# Fitting a nanobody to a DUF6968 surface

How does a binder cover greasy side chains while satisfying the charged groups beside them? That is the problem posed by this site on a DUF6968 domain-containing protein from Massilia sp., where leucines and arginines share a helical face next to a strand and a loop. Nothing here has been measured: both structures and outcomes come from a model that predicts protein structure.

The target sequence, possibly one domain of the protein: MRTDTPKFIASQSILWLHADGTETMIDARIGEPYQVDTRTWACPAALEGFDGRYPDIFGDGSMQALSLAMRLIATRLGHMLENNAQ

The starting nanobody: QVQLVESGGGLVQAGGSLRLSCAASGLTLESYTAGWFRQAPGKEREFVAAIDVFGETDYADSVKGRFTISRDNSKNTQYLQMNSLKPEDTAVYYCAAKGYSPDLRGLDYDYWGQGTQVTVSS

Backbone model:
């Protein structure tokens, strides 16, 4: 794991209002993609307050790793909203 | 501490069915790639099936159409439904988990269960 890479480069706070009136603050975070071998890149991601820090998301090249990390964040937020609506 | 615990193995006649379970603790399985591998005596461990963090699945050619991988996120458990079993499916079956990567079939999974025996009699 590289220690010279910025931990997170983008974030967004989300206030989750539960049906019982309680509130949860969720921080969605994306880190700087970094190279792990000739073709493979990894992208840090987290949903603090929900799933926490994910294992780094691997992809073919930095753009794919970033795109998949953002897709993971979006997918899990979608699951959270579906569960809460029920 | 992460644990993966398989269950549901046993002896079954050819053409029969079994459902294997893998209960996870110490990680949220829904946010991991989950896989099943198997190893027959004297053979290398081989890929059977995987479900990635997005819910997309992959299967070894030898089991495609007969086996189905799934997850119950409320129980933090993954399943392998095995139908139309053949004697060549006899093996120890292992569940495994890793962070997302493009290759679902490799043995580079980070966490492994202890295995459950499946025996298919002719």
């Amino acid at each position: 794991m590289r220690t010279d890479t910025p931990k997170f480069i983008a974030s967004q706070s989300i206030l989750w209002l539960h049906a019982d009136g309680t509130e949860t603050m969720i921080d969605a975070r994306i880190g700087e993609p970094y190279q792990v071998d000739t073709r493979t890149w990894a992208c840090p991601a987290a949903l603090e307050g929900f799933d926490g820090r994910y294992p780094d998301i691997f992809g073919d090249g930095s753009m794919q790793a970033l795109s998949l990390a953002m897709r993971l964040i979006a997918t899990r937020l979608g699951h959270m909203l579906e569960n809460n609506a029920q | 501490q992460v644990q993966l615990v398989e269950s549901g193995g046993g002896l079954v006649q050819a053409g029969g069915s079994l459902r294997l379970s893998c209960a996870a603790s110490g990680l949220t399985l829904e946010s991991y790639t989950a896989g099943w591998f198997r190893q027959a005596p004297g053979k290398e461990r081989e890929f059977v099936a995987a479900i990635d963090v997005f819910g997309e699945t992959d299967y070894a050619d030898s089991v495609k159409g007969r086996f189905t991988i799934s997850r119950d996120n409320s129980k933090n458990t993954q399943y392998l439904q095995m139908n139309s079993l053949k004697p060549e499916d006899t093996a120890v079956y292992y569940c495994a988990a890793k962070g997302y990567s493009p290759d679902l079939r490799g043995l580079d999974y980070d966490y492994w269960g202890q295995g459950t025996q499946v025996t298919v009699s002719s």

Numbering runs sequentially along each chain, without an antibody scheme. Mutations are always in the binder. Each mutant is built on the running best, initially the starting design, and compared with it.

## CDR1 and CDR2

We begin with S31R and F54L. The binder's S31 rests on target Y54, while its F54 covers target L68, R71 and L72. By the model, this mutant is less likely to bind. It has no reliable pose, so explanations are tentative: leucine may cover the helix less fully, or arginine may sit poorly near the target's positive charges.

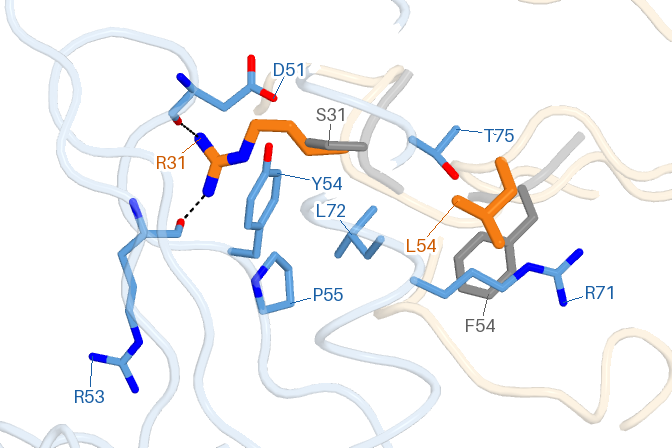
F54L and S31R near target Y54, R71 and L72, with old side chains gray, new ones orange and target residues blue. Throughout, dashed lines are the polar contacts of just the one model drawn; the text follows the consensus of the predictions, so the two can differ.

E30D shortens a glutamate that lies against target R76, forms a salt bridge with it and hydrogen-bonds to target H79. The predicted chance of binding stays about the same. Aspartate keeps all these interactions, suggesting that either length can deliver the charge. The starting design remains the running best.

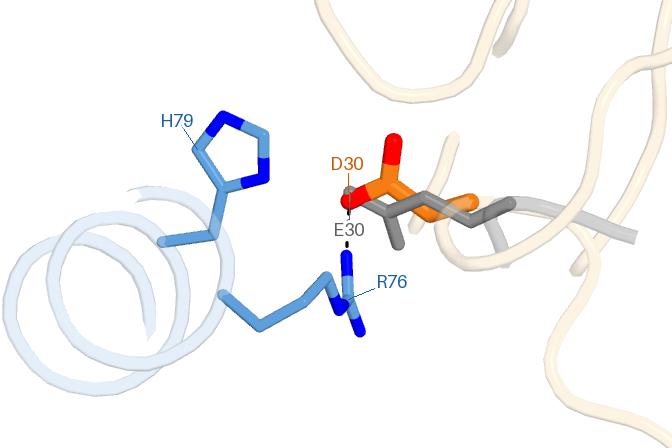
E30D beside target R76 and H79.

S31V and Y32S alter neighbors that touch target Y54 and P55, respectively. The model rates the pair less likely to bind and cannot place the nanobody with confidence. Losing an aromatic ring against proline is a plausible cost, though valine could also be responsible.

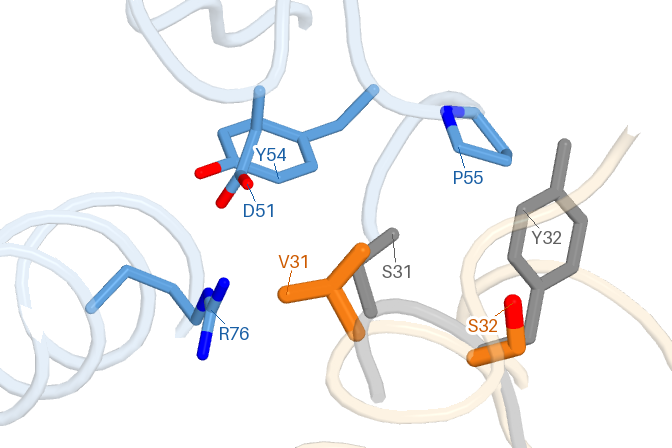
S31V and Y32S, laid onto the earlier pose, near target Y54 and P55.

## CDR3 and the target strand

Next come Y100F and P102L. The binder's Y100 leans on target L68 and makes a backbone-to-backbone hydrogen bond with target F58; its P102 lies on target F58 and G59. Binding becomes less likely in the model, and the pose is uncertain. Phenylalanine retains the backbone groups, so the lost hydroxyl or the replacement of a rigid proline may be the cause.

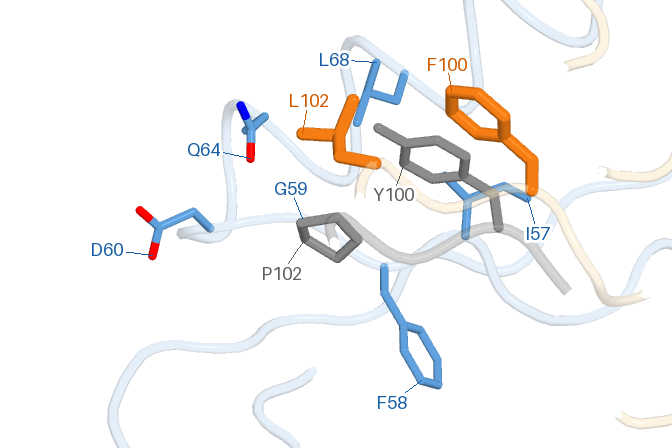
Y100F and P102L near target F58, G59 and L68.

S31G removes the side chain touching target Y54, and G99S adds one where glycine only grazes target P55. This mutant is predicted to be less likely to bind. With no trustworthy pose, we cannot separate lost contact at one position from possible crowding at the other.

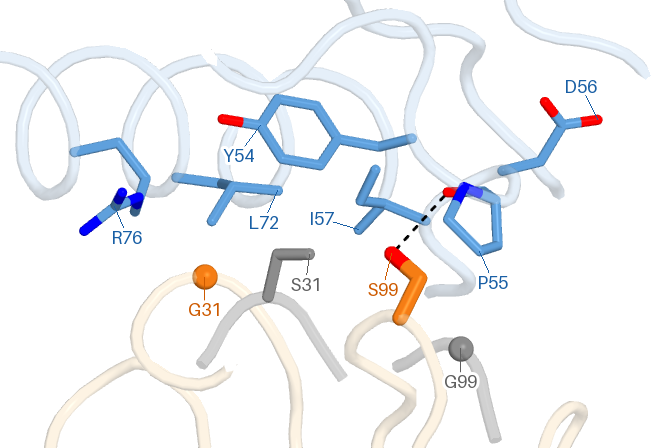
G99S and S31G near target Y54, P55 and D56.

Y100I replaces the tyrosine that meets target F58 and L68. By the model, binding is about as likely as before. The pose is unreliable, however, so this is weak evidence that isoleucine can do the same job. The running best keeps tyrosine.

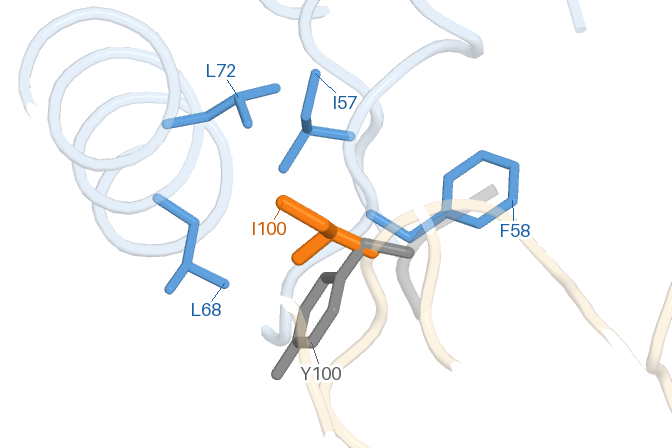
Y100I near target I57, F58 and L68.

G99R puts a long, positive side chain in place of the glycine brushing target P55. The modelled likelihood of binding falls, and no dependable pose emerges. Arginine may be hard to accommodate here, or may change the shape of CDR3.

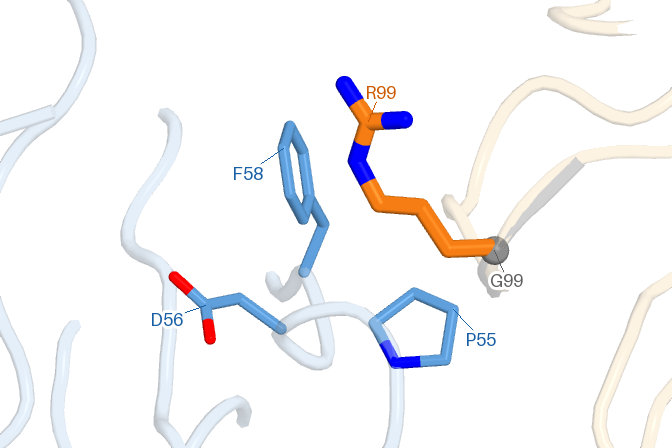
G99R, laid onto the earlier pose, near target P55, D56 and F58.

## Target Y54 and the helical face

S31E introduces an acid where serine touches target Y54. The model finds this mutant less likely to bind, without settling on a pose. Repulsion from nearby target D51 is one possible reason.

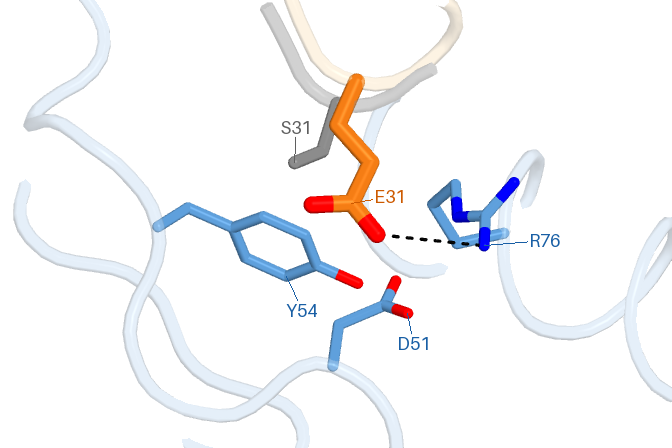
S31E among target D51, Y54 and R76.

F54G strips away the binder ring lying across target L68, R71 and L72. Predicted binding is less likely, and the placement is doubtful. Since this mutation stands alone, it supports a role for the ring, probably in shielding the leucines and the arginine's hydrocarbon stem from water.

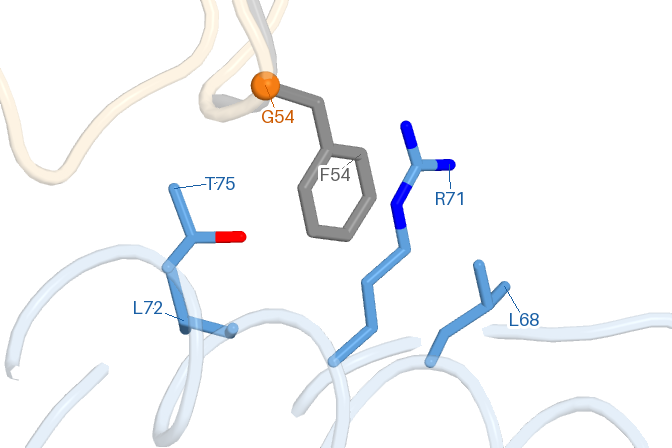
F54G, laid onto the earlier pose, facing target L68, R71, L72 and T75.

E30S replaces the acid that engages target R76 and H79, while S101H enlarges a residue resting on target F58. Together they leave the computed likelihood of binding essentially unchanged. Serine hydrogen-bonds to R76, and histidine still meets F58. A hydrogen bond may suffice here, or histidine may offset the lost salt bridge. Neither mutation is kept.

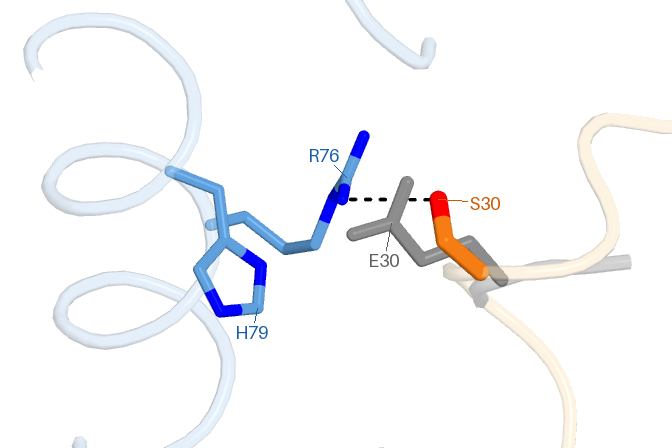
E30S beside target R76 and H79.

S31P changes the contact with target Y54, and F54L again changes the one with target L68, R71 and L72. The result is less likely to bind, by the model, and lacks a credible pose. Both mutants containing F54L fare poorly, which casts suspicion on leucine, but each also alters position 31.

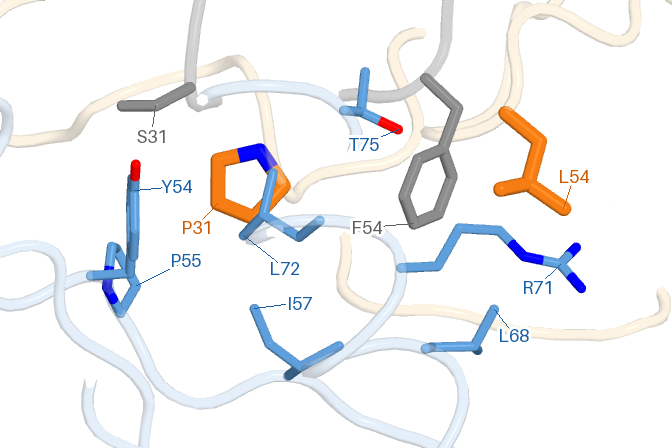
F54L and S31P near target Y54, L68, R71 and L72.

S31N exchanges the serine on target Y54 for a somewhat larger amide. The model judges this mutant more likely to bind, and it becomes the running best. Asparagine still touches Y54. Elsewhere, binder F54 gains contact with target T75, while binder E30 loses its hydrogen bond to target H79. A small shift in seating may help, but these contacts give no clear explanation.

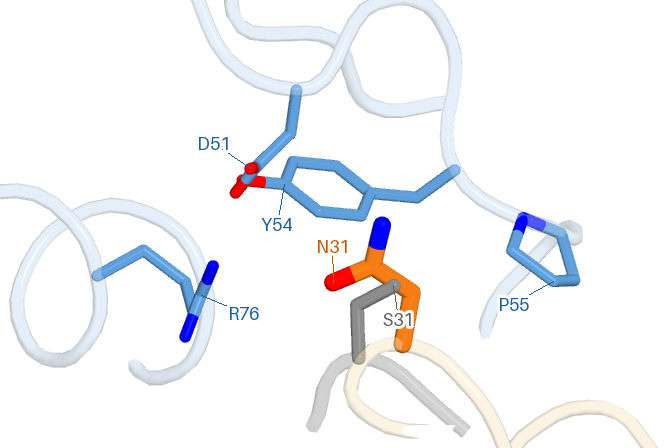
S31N among target D51, Y54, P55 and R76.

## Between the target loop and R76

E30D now appears with S101T. In the running best, binder E30 lies against target R76 and forms a salt bridge with it, while binder S101 only skims target F58. Binding is more likely in the model, so both mutations carry forward. D30 keeps the salt bridge and adds a backbone hydrogen bond to R76, and T101 settles onto F58.

Binder N31 also gains a hydrogen bond to the backbone of target D51, binder V53 makes a backbone hydrogen bond to target R76, and binder Y100 reaches target I57. Threonine's extra methyl may improve the fit. E30D made little difference earlier, but the background has changed, so credit stays with the pair.

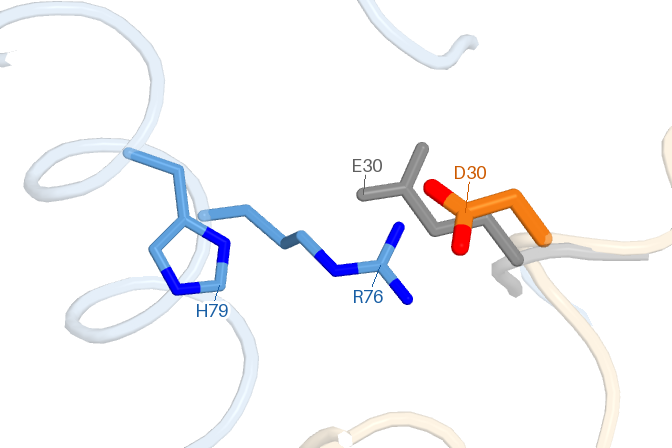
E30D beside target R76 and H79.

N31F comes with G99P. The binder's asparagine touches target Y54 and hydrogen-bonds to target R76 and the backbone of target D51; its glycine makes only glancing contact with target P55 and D56. By the model, this mutant is more likely to bind and takes over as the running best.

F31 spreads across target D51, Y54, P55 and R76, while P99 lies against target P55 and F58. The backbone hydrogen bonds from binder D30 and V53 to target R76 disappear, as does binder F54's contact with target T75. Broader packing, perhaps with a stiffer CDR3, seems to outweigh these losses, though neither mutation is tested alone.

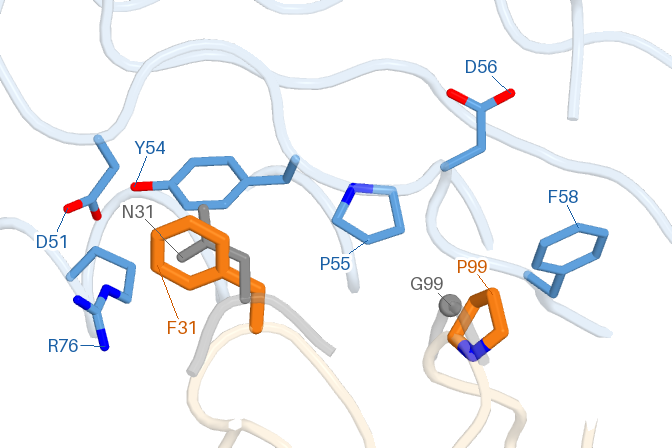
N31F and G99P near target D51, Y54, P55, F58 and R76.

D30Q neutralizes the salt-bridge partner of target R76, and F31V shrinks the ring spanning target D51, Y54, P55 and R76. The model makes this mutant far less likely to bind. Glutamine still touches and hydrogen-bonds to R76, but valine retains only Y54. Lost coverage and lost charge pairing could both contribute.

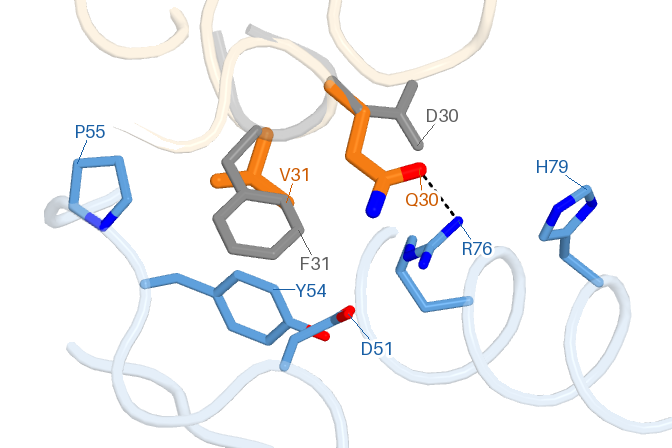
F31V and D30Q near target D51, Y54, P55 and R76.

## The target arginines and P55

E56D shortens the binder acid paired with target R71, while P99R replaces the proline on target P55 and F58. The predicted chance of binding drops. Aspartate keeps the salt bridge and arginine touches the same residues as proline, so the contacts do not explain the drop. Arginine at 99 was also unfavorable earlier, which makes it a reasonable suspect.

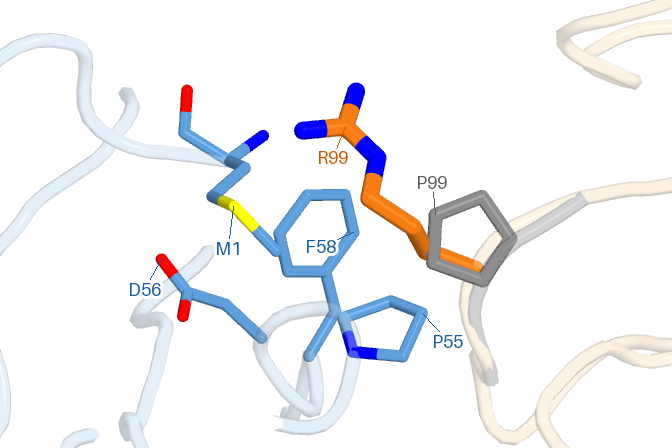
P99R near target P55, D56 and F58.

D30W and P99L replace the acid paired with target R76 and the proline against target P55 and F58. This mutant is far less likely to bind in the model, which offers no convincing pose. Removing a charge pair while loosening CDR3 could account for that.

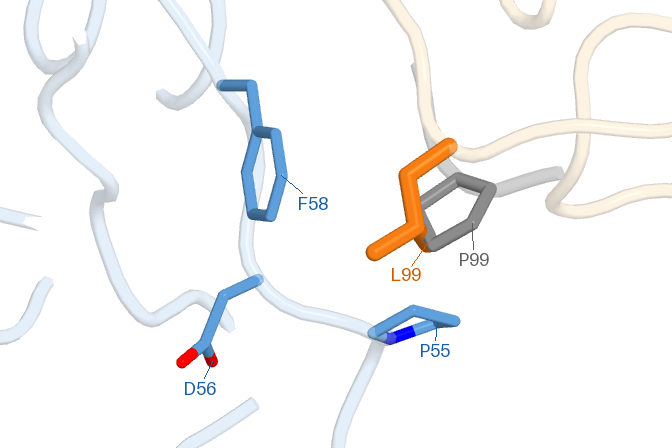
P99L near target P55, D56 and F58.

D30W alone replaces the same salt-bridging aspartate. By the model, it is less likely to bind. Tryptophan lies against target R76, but the salt bridge is gone and binder F31 no longer touches that arginine. The bulky ring may disturb its neighbor. The previous mutant's larger decline suggests that P99L carries an additional cost.

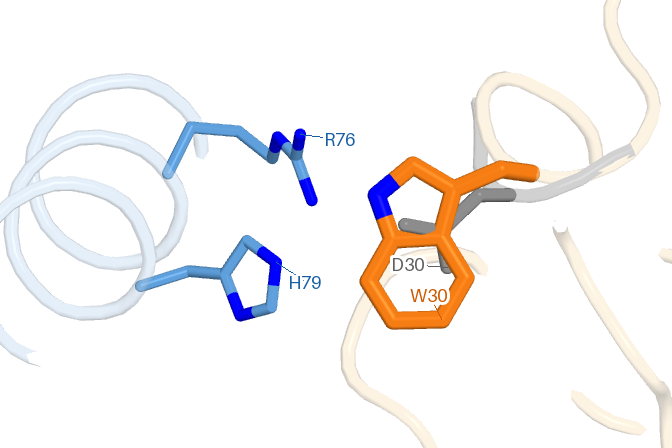
D30W beside target R76 and H79.

## What this target wants

The best design overall carries E30D, S31F, G99P and S101T. By the model, it is far more likely to bind than the starting nanobody, and its interface is predicted with confidence.

Its sequence: QVQLVESGGGLVQAGGSLRLSCAASGLTLDFYTAGWFRQAPGKEREFVAAIDVFGETDYADSVKGRFTISRDNSKNTQYLQMNSLKPEDTAVYYCAAKPYTPDLRGLDYDYWGQGTQVTVSS

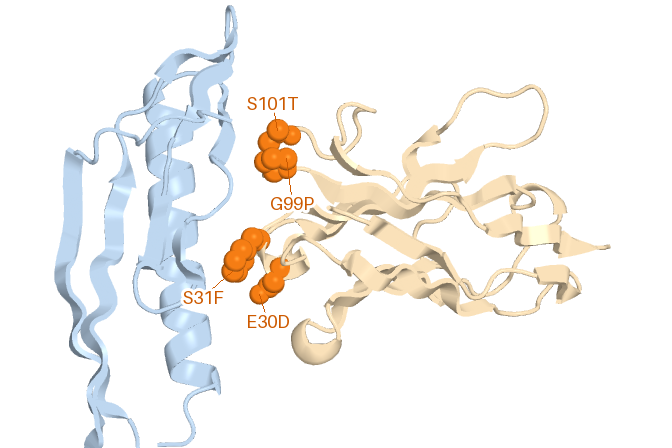
The final complex, with the target pale blue, the binder pale orange and side chains changed from the start shown as orange spheres.

The predictions favor a broadly packed interface with acids facing the target's arginines. On the helical face, binder V53 meets target L72, and the aromatic ring of binder F54 covers target L68, R71 and L72. Binder D30 and E56 pair with target R76 and R71, although serine at 30 is tolerated in one combination.

At the target loop, the favored design places binder F31 across target D51, Y54, P55 and R76, with binder Y32 and P99 on target P55. Along the strand, binder Y100 bonds to the backbone of target F58 and touches target I57 and L68, while compact T101 and P102 cover target F58 and G59. Several of these choices are supported only in combination, and V53 is never varied.

The predictions argue against removing the binder's ring at 54 or introducing tryptophan at 30, glutamate at 31 or arginine at 99. On evidence from paired mutations, they also discourage shrinking F31 or Y32 and replacing either CDR3 proline with leucine.